The target is the copper chaperone PCu(A)C from a Gammaproteobacteria bacterium.

Target sequence: MWITLGIPLFANEGISFNNAIIRQPLGSQDFTAAYVNITNHRNTQLNISGADAPWTGKIEFHETVITHDRTSMRPLLQLVVVPKATLHMDPGNIHIMLFRLKLNSMSNPTITFVTADGESLPVSFEIKSIETVSAHETH

Starting minibinder sequence: SPPRFSREDLAMLDIILYALYRLAERKGLDPDVDFPSEEIDALIEALKRSPENFEDIVEYFLRRRQR

The two are predicted to dock like this:
Amino acid sequence: MWITLGIPLFANEGISFNNAIIRQPLGSQDFTAAYVNITNHRNTQLNISGADAPWTGKIEFHETVITHDRTSMRPLLQLVVVPKATLHMDPGNIHIMLFRLKLNSMSNPTITFVTADGESLPVSFEIKSIETVSAHETH
Amino acid sequence: SPPRFSREDLAMLDIILYALYRLAERKGLDPDVDFPSEEIDALIEALKRSPENFEDIVEYFLRRRQR
Repeated sequence: MWITLGIPLFANEGISFNNAIIRQPLGSQDFTAAYVNITNHRNTQLNISGADAPWTGKIEFHETVITHDRTSMRPLLQLVVVPKATLHMDPGNIHIMLFRLKLNSMSNPTITFVTADGESLPVSFEIKSIETVSAHETH
Repeated sequence: SPPRFSREDLAMLDIILYALYRLAERKGLDPDVDFPSEEIDALIEALKRSPENFEDIVEYFLRRRQR
């Protein structure tokens, strides 16, 4: 009997996703941010050209840039993960923007990333509030 | 000392910058807008106090920058 360890479902061999979270929208907003760490275990570069989910109207990749006295944000056309590296999508850095959300009682919604080569990588996310991160220490 | 950005503040910052980005786009401004950090700190504090007023606070902030 063979056991495939550390390989996500479907055709995700050589790519793993960790700490996939969707930030609970503020108030009644229909947009929010999401974060994930993407590890490329392959010997070739991974290029993610987009993402889709039936419960959002649009998914965009963005980068927050913080310099000495300035803060800005810019869209990214793709995500690039060099061989054997991890891309860390974290608050205040590279992240996913989701808008026109329809998260009707979903606890672990799926976002499907699409590579430049047309490969689909479905990833289950956990919805967390911003206060849940702080609340582990302040509740 | 420089403005502090806790992990909580950075996550809120991503949302705020998106809201500003979309509003600037609707007004025909450059979507790659940047802001002085102290203005962003003030905006974050205002939104923490009154998150139900998110849209009004963000619009007020942007209008001030346009005169």

All structures and binding outcomes here are computed predictions, and none comes from an experiment.

## Mutant 1: positions 11 and 22

The starting design, our first template, receives p.Ala11Gly and p.Arg22Lys. Binder Ala11, in helix 1, rests against target Pro91 and hydrogen-bonds through its backbone to target Arg23. Binder Arg22 only grazes target Glu60.

In this model, the pair appears to leave binding about the same, so the template stays. Gly11 loses Pro91 but keeps the backbone bond, which needs no side chain, and Lys22 finds no lasting partner. Neither original side chain seems essential here.

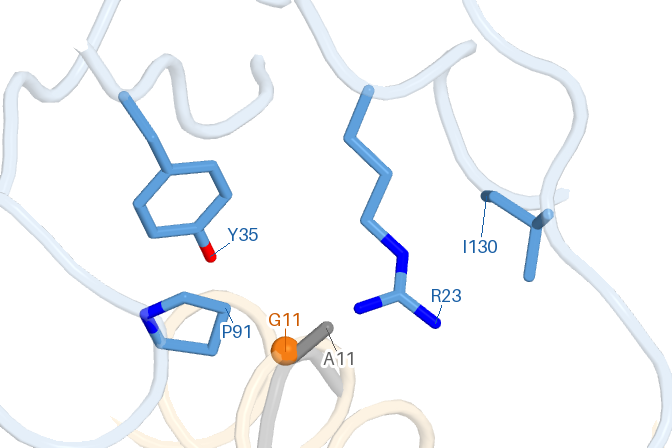
The p.Ala11Gly edit near target Arg23 and Pro91, with the old side chain gray, the new one orange and target residues blue. Dashes in these pictures mark polar contacts in a single prediction; a bond that most other predictions lack is treated as absent in the text.

## Mutant 2: positions 14 and 32

The edits are p.Asp14Glu and p.Asp32Gly. Binder Asp14, in helix 1, hydrogen-bonds to target Tyr35, Thr64 and the Gly92 backbone, and lies against Pro91 and His95. The binder's loop residue Asp32 skims target Met73 and Arg74.

In simulations, this mutant is predicted to bind less favorably than the template. Glu14 keeps the same partners and Gly32 has none, while binder Leu17 leaves target Thr64 and binder Tyr21 leaves target Met73. The longer acid may displace the helix, or glycine may loosen the loop.

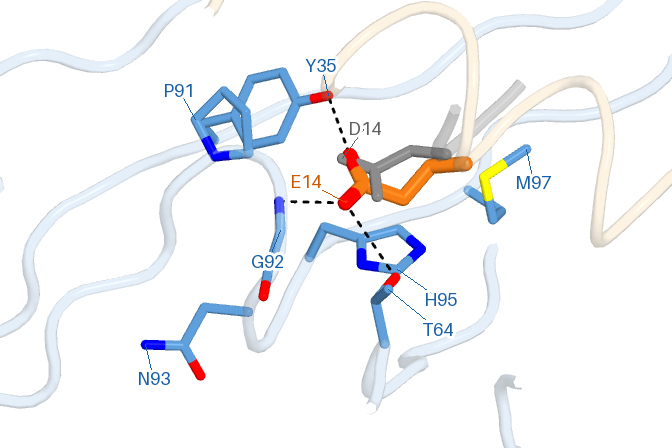
The p.Asp14Glu edit with target Tyr35, Thr64, Gly92 and His95.

## Mutant 3: position 14

Alone, p.Asp14Ser replaces the carboxylate bonded to target Tyr35, Thr64 and Gly92 with a hydroxyl.

The mutant is a weaker predicted hit than the template. Its placement on the target is too uncertain to read contacts from. Serine is plausibly too short, and too limited in hydrogen bonding, to bridge those partners.

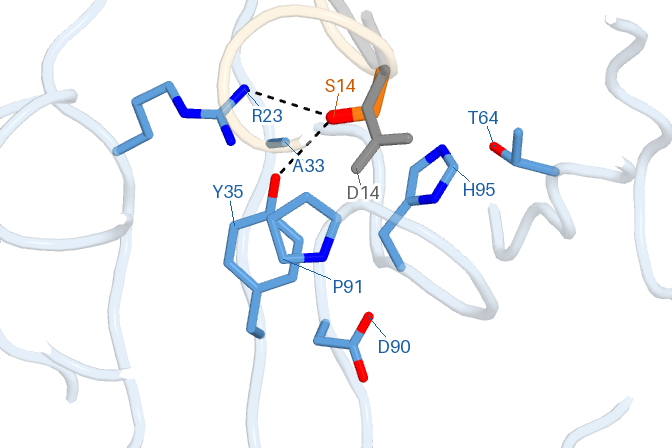
The p.Asp14Ser edit with target Tyr35, Thr64 and His95.

## Mutant 4: positions 13 and 14

Here p.Leu13Ile accompanies p.Asp14Gln. Binder Leu13 leans on target Ile66 and Thr71, next to the hydrogen bonds of Asp14.

Under these edits, interaction with the target is predicted to be disfavored, and the template stays. Ile13 retains only Ile66. Gln14 bonds to target Tyr35 and His95 but misses Thr64 and Gly92, and binder Arg7 loses its salt bridge to target Asp90. The altered polar network is a likely cost, though isoleucine may contribute.

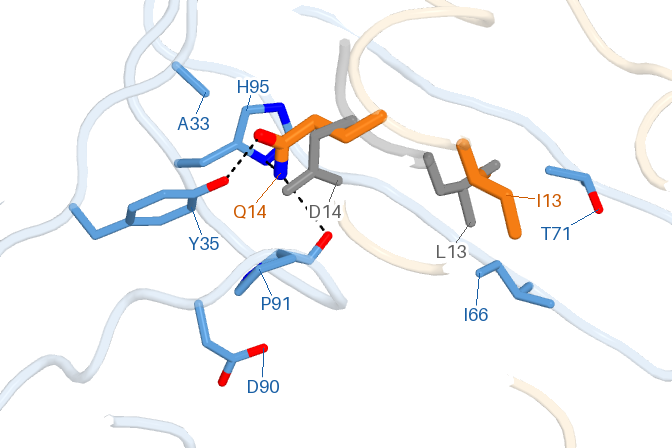
The p.Leu13Ile and p.Asp14Gln edits with target Tyr35, Ile66, Thr71 and His95.

## Mutant 5: positions 32 and 35

This mutant combines p.Asp32Pro and p.Phe35Tyr. Binder Asp32 is marginal to the interface, whereas Phe35, in the binder's strand, pairs backbone to backbone with target Thr71.

In this model, the pair appears to make the binder better at binding, and the mutant becomes the template. Binder Tyr35 keeps the pairing, and Pro32 makes no persistent contact. Binder Glu8 gains a salt bridge to target Arg23, while binder Arg7 loses its bridge to target Asp90. Proline may stiffen the approach to the strand, but neither edit is tested alone.

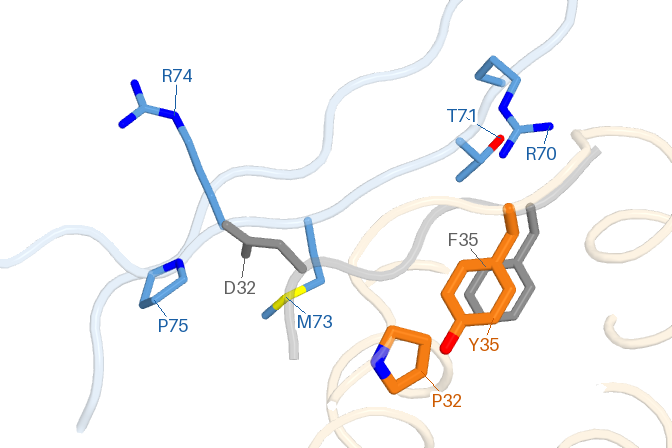
The p.Asp32Pro and p.Phe35Tyr edits with target Arg70, Thr71 and Met73.

## Mutant 6: positions 8 and 18

Both p.Glu8Asp and p.Tyr18Phe fall in helix 1. Binder Glu8 pairs with target Arg23, and binder Tyr18 nestles among target Phe31, His62, Met97 and Phe99.

In simulations of the complex, the mutant is predicted to bind more favorably than the template, and both edits carry forward. Asp8 keeps the salt bridge and adds contact with target Ile130 and Val133. Phe18 keeps the same neighbors. This largely hydrophobic pocket may prefer a ring without a hydroxyl, although the shorter acid could equally explain the gain.

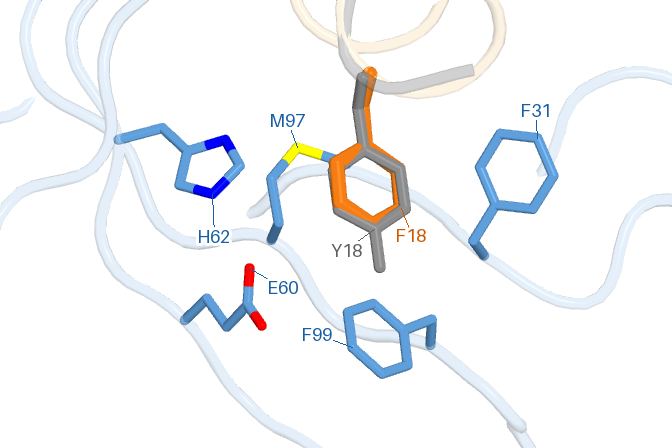
The p.Tyr18Phe edit among target Phe31, His62, Met97 and Phe99.

## Mutant 7: position 14

The single edit p.Asp14Ala leaves a methyl group where the binder's aspartate bonds to target Tyr35, Thr64 and Gly92.

This is a far weaker predicted hit than the template, and the model cannot settle on a reliable binding arrangement. Alanine has no side-chain hydrogen bonds to offer, which suggests that those of Asp14 help anchor the helix.

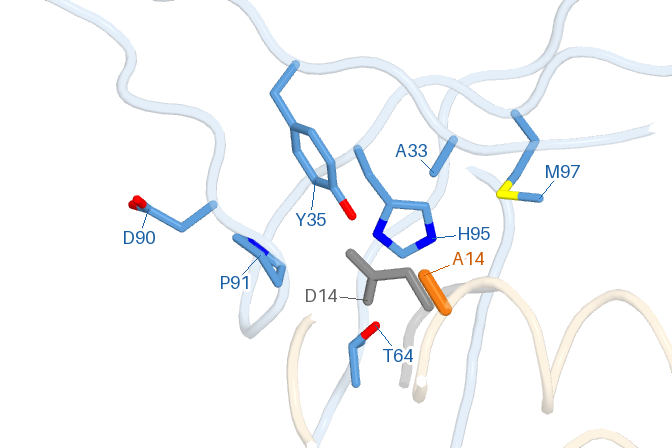
The p.Asp14Ala edit with target Tyr35, Thr64 and His95.

## Mutant 8: position 40

In helix 2, p.Ile40Ser changes a binder residue that sits against target Thr71.

With this edit, interaction is predicted to be strongly favored, and the mutant becomes the template. Ser40 still touches Thr71 and now hydrogen-bonds to it. Binder Ser37 gains a bond to the target's His68 backbone, and binder Tyr21 and Val33 meet target Pro75 and Ser72 respectively, though Leu10 and Leu13 lose contacts. A small hydroxyl side chain probably complements threonine and lets this edge settle closer.

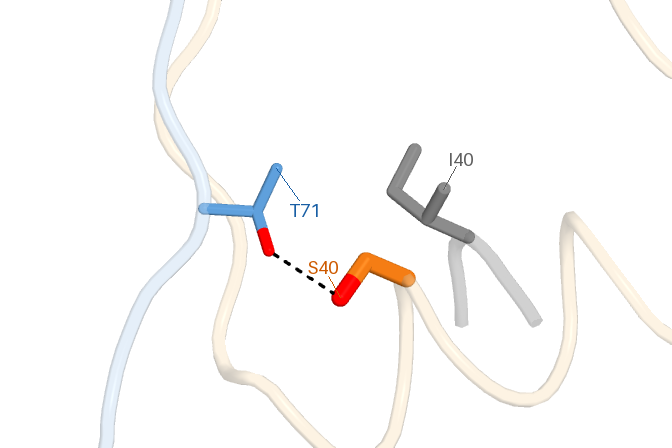
The p.Ile40Ser edit beside target Thr71.

## Mutant 9: positions 13 and 35

The edits are p.Leu13Val and p.Tyr35Gly. Binder Leu13 now only brushes target Thr64 and Ile66, while binder Tyr35 holds the backbone pairing with target Thr71.

In this model, the pair appears to leave binding much worse, and both are dropped. Val13 remains peripheral, and Gly35 loses the pairing. Even a backbone bond can depend on the side chain: flexible glycine may destabilize the strand. Valine, a poor helix former, may add to the cost.

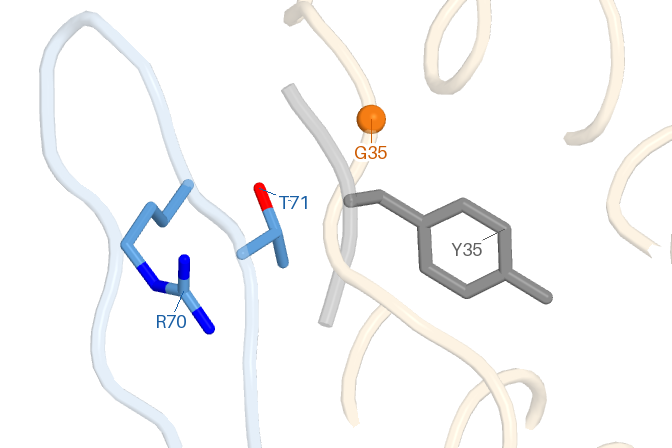
The p.Tyr35Gly edit beside target Arg70 and Thr71.

## Mutant 10: positions 11 and 15

Next come p.Ala11Val and p.Ile15Leu. Binder Ala11 fits against target Tyr35 and Pro91, and binder Ile15 against target Leu26, Phe31, Thr32 and Ala33.

In simulations, the mutant is predicted to bind far less favorably than the template. Val11 adds target Arg23 and Leu15 keeps its partners, but binder Met12 parts from target Leu26 and binder Ala19 from target Phe31. Extra bulk at 11, or altered branching at 15, may tilt the helix off this surface.

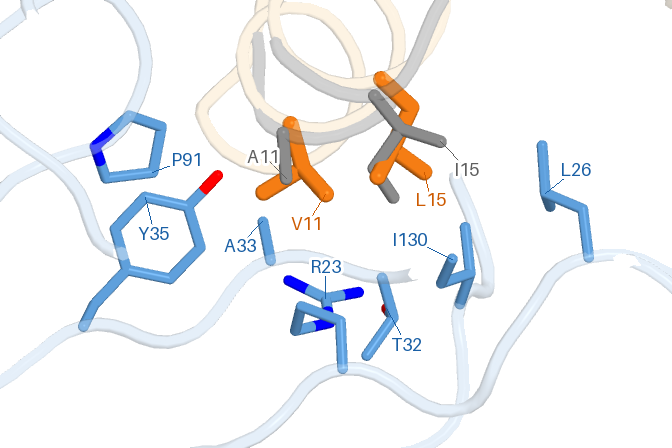
The p.Ala11Val and p.Ile15Leu edits with target Arg23, Leu26, Tyr35 and Pro91.

## Mutant 11: positions 12 and 36

This mutant carries p.Met12Val and p.Pro36Val. Binder Met12 touches target Leu26, and Pro36, in the binder's strand, lies along target Arg70.

It is a much weaker predicted hit, so the template stays. Val12 keeps Leu26 and reaches target Ile130, but Val36 hardly meets Arg70, and binder Val33 loses target Ser72 and Met73. Proline may have held the strand in shape, and valine may also strain helix 1.

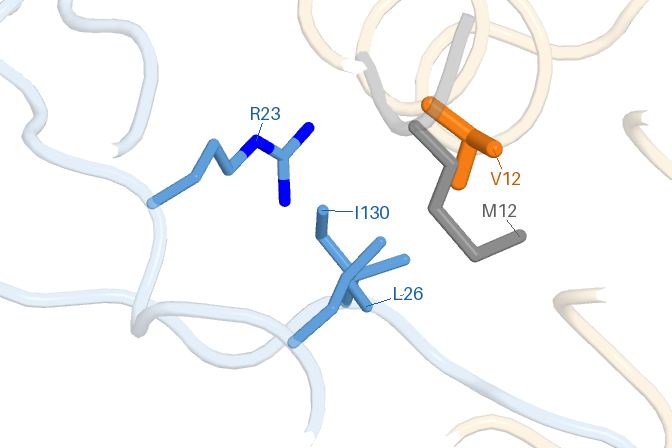
The p.Met12Val edit with target Leu26 and Ile130.

## Mutant 12: positions 6 and 54

The edits are p.Ser6Leu and p.Phe54Leu. Binder Ser6, in a loop, has no regular partner. Phe54, in the binder's helix 3, covers target Leu26, Gln29 and Phe31.

Interaction is predicted to be disfavored, and neither edit is kept. Leu6 just grazes target Thr132, and Leu54 no longer reaches Leu26. Binder Met12 and Ile15 also lose contacts nearby, suggesting that leucine covers this patch less well than phenylalanine.

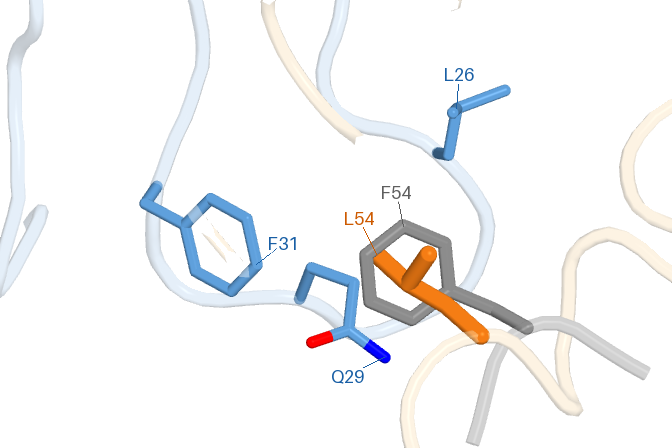
The p.Phe54Leu edit with target Leu26, Gln29 and Phe31.

## Mutant 13: positions 7 and 54

Here p.Arg7Gly joins p.Phe54Tyr. In the current template, binder Arg7 forms a salt bridge with target Asp90 and touches Pro91. Binder Phe54 spans target Leu26, Gln29 and Phe31.

In this model, the pair appears to leave binding worse than the template's. Gly7 gives up the salt bridge, and Tyr54 loses Phe31. Either the missing charge or an awkwardly placed hydroxyl could be responsible.

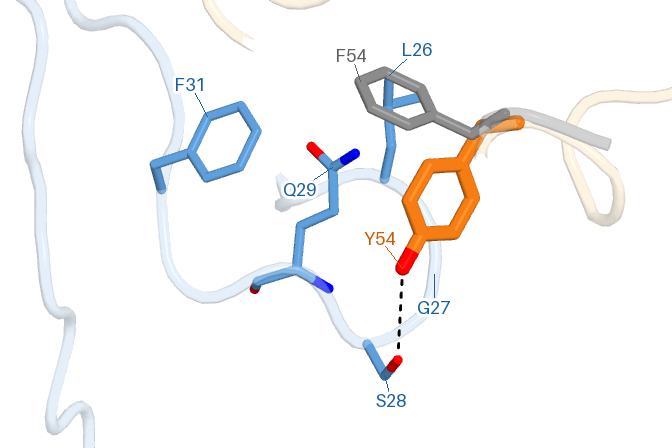
The p.Phe54Tyr edit with target Leu26, Gln29 and Phe31.

## Mutant 14: positions 7 and 14

The edits p.Arg7His and p.Asp14Trp replace the binder's link to target Asp90 and its links to target Tyr35, Thr64 and Gly92.

In simulations of the complex, the mutant is expected to bind far less favorably than the template. His7 touches only target Pro91. Trp14 spreads from target Thr64 and Met73 to His95 and bonds to the Pro91 backbone, but the aspartate's hydrogen bonds are gone. Binder Ala11, Met12 and Ile15 lose contacts too, so the large ring may be wedging the helix away.

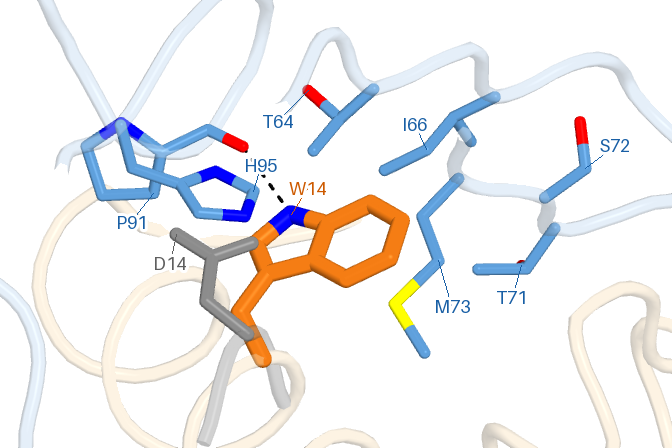
The p.Asp14Trp edit with target Thr64, Met73, Pro91 and His95.

## Mutant 15: position 14

Now p.Asp14Gln is made alone, putting a longer, neutral amide where the binder's carboxylate meets target Tyr35, Thr64 and Gly92.

The mutant is a weaker predicted hit, and the template stays. Gln14 keeps those hydrogen bonds and adds others to target His95 and the Asn93 backbone, so its contacts alone do not explain the result. Together with the other substitutions here, this suggests that the site prefers both aspartate's short reach and its charge.

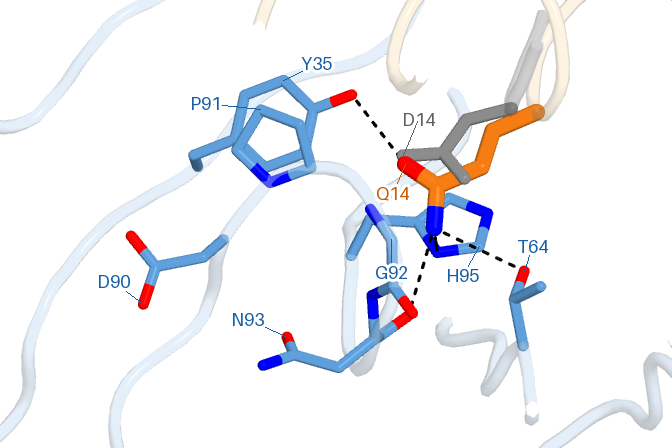
The p.Asp14Gln edit with target Tyr35, Thr64, Gly92, Asn93 and His95.

## Mutant 16: positions 13 and 22

The edits are p.Leu13Met and p.Arg22Ala. Binder Leu13 lightly touches target Thr64 and Ile66, and binder Arg22 now rests on target Phe99.

Under this pair, interaction is predicted to be strongly disfavored, and both are discarded. Met13 only skims Ile66, and Ala22 has no consistent contact. Binder Ile15 and Tyr21 also lose target Leu26 and Pro75 respectively. A long side chain at 22 may help cover Phe99, but the edits cannot be separated.

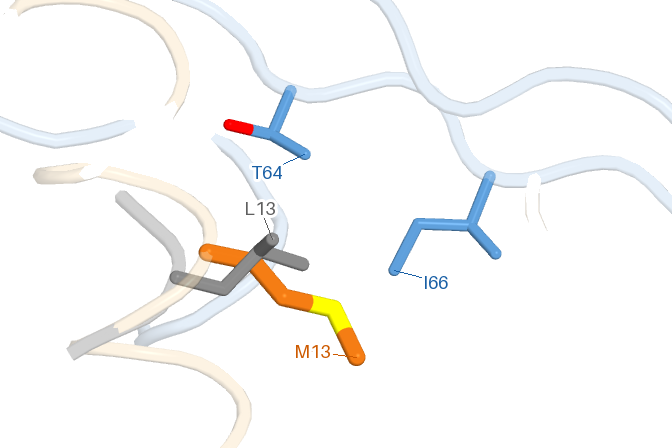
The p.Leu13Met edit near target Thr64 and Ile66.

## What the predictions favor

The best design is mutant 8, carrying p.Glu8Asp, p.Tyr18Phe, p.Asp32Pro, p.Phe35Tyr and p.Ile40Ser. It is predicted to bind far better than the start, with a confidently modelled interface.

Final sequence: SPPRFSRDDLAMLDIILFALYRLAERKGLDPPVDYPSEESDALIEALKRSPENFEDIVEYFLRRRQR

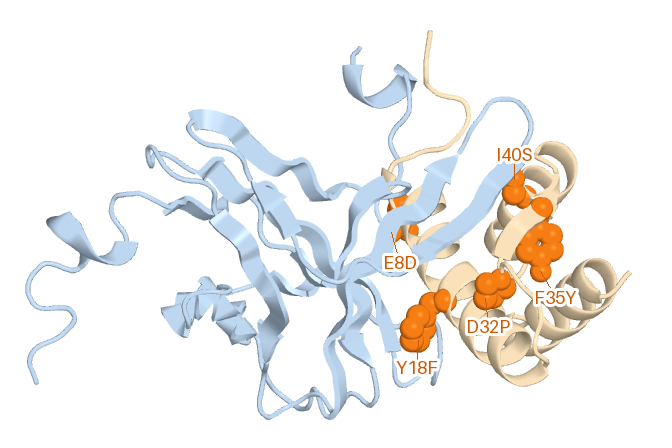
The final complex, with the target pale blue, the binder pale orange and side chains that differ from the start as orange spheres.

Helix 1 carries much of the interface. The predictions favor aspartate at binder position 14, facing target Tyr35, Thr64 and Gly92; every smaller, longer or bulkier replacement tried fares worse. Binder Arg7 and Asp8 complement target Asp90 and Arg23. Hydrophobic side chains suit the region around target Phe31: Ile15, Phe18 reaching toward Met97 and Phe99, and Phe54 covering Leu26.

Along target residues 68 to 73, the predictions favor a well-ordered binder strand, with Pro32 before it, an aromatic residue at 35 and Pro36. A small hydrogen-bonding serine at 40, facing target Thr71, is the one gain traced to a single edit.

On the less certain evidence of paired edits, the predictions favor keeping position 11 small, retaining Leu13 and a long side chain at 22, and avoiding valine in helix 1 or glycine in the strand. Above all, they caution against adding contacts at one residue at the expense of its neighbors' fit.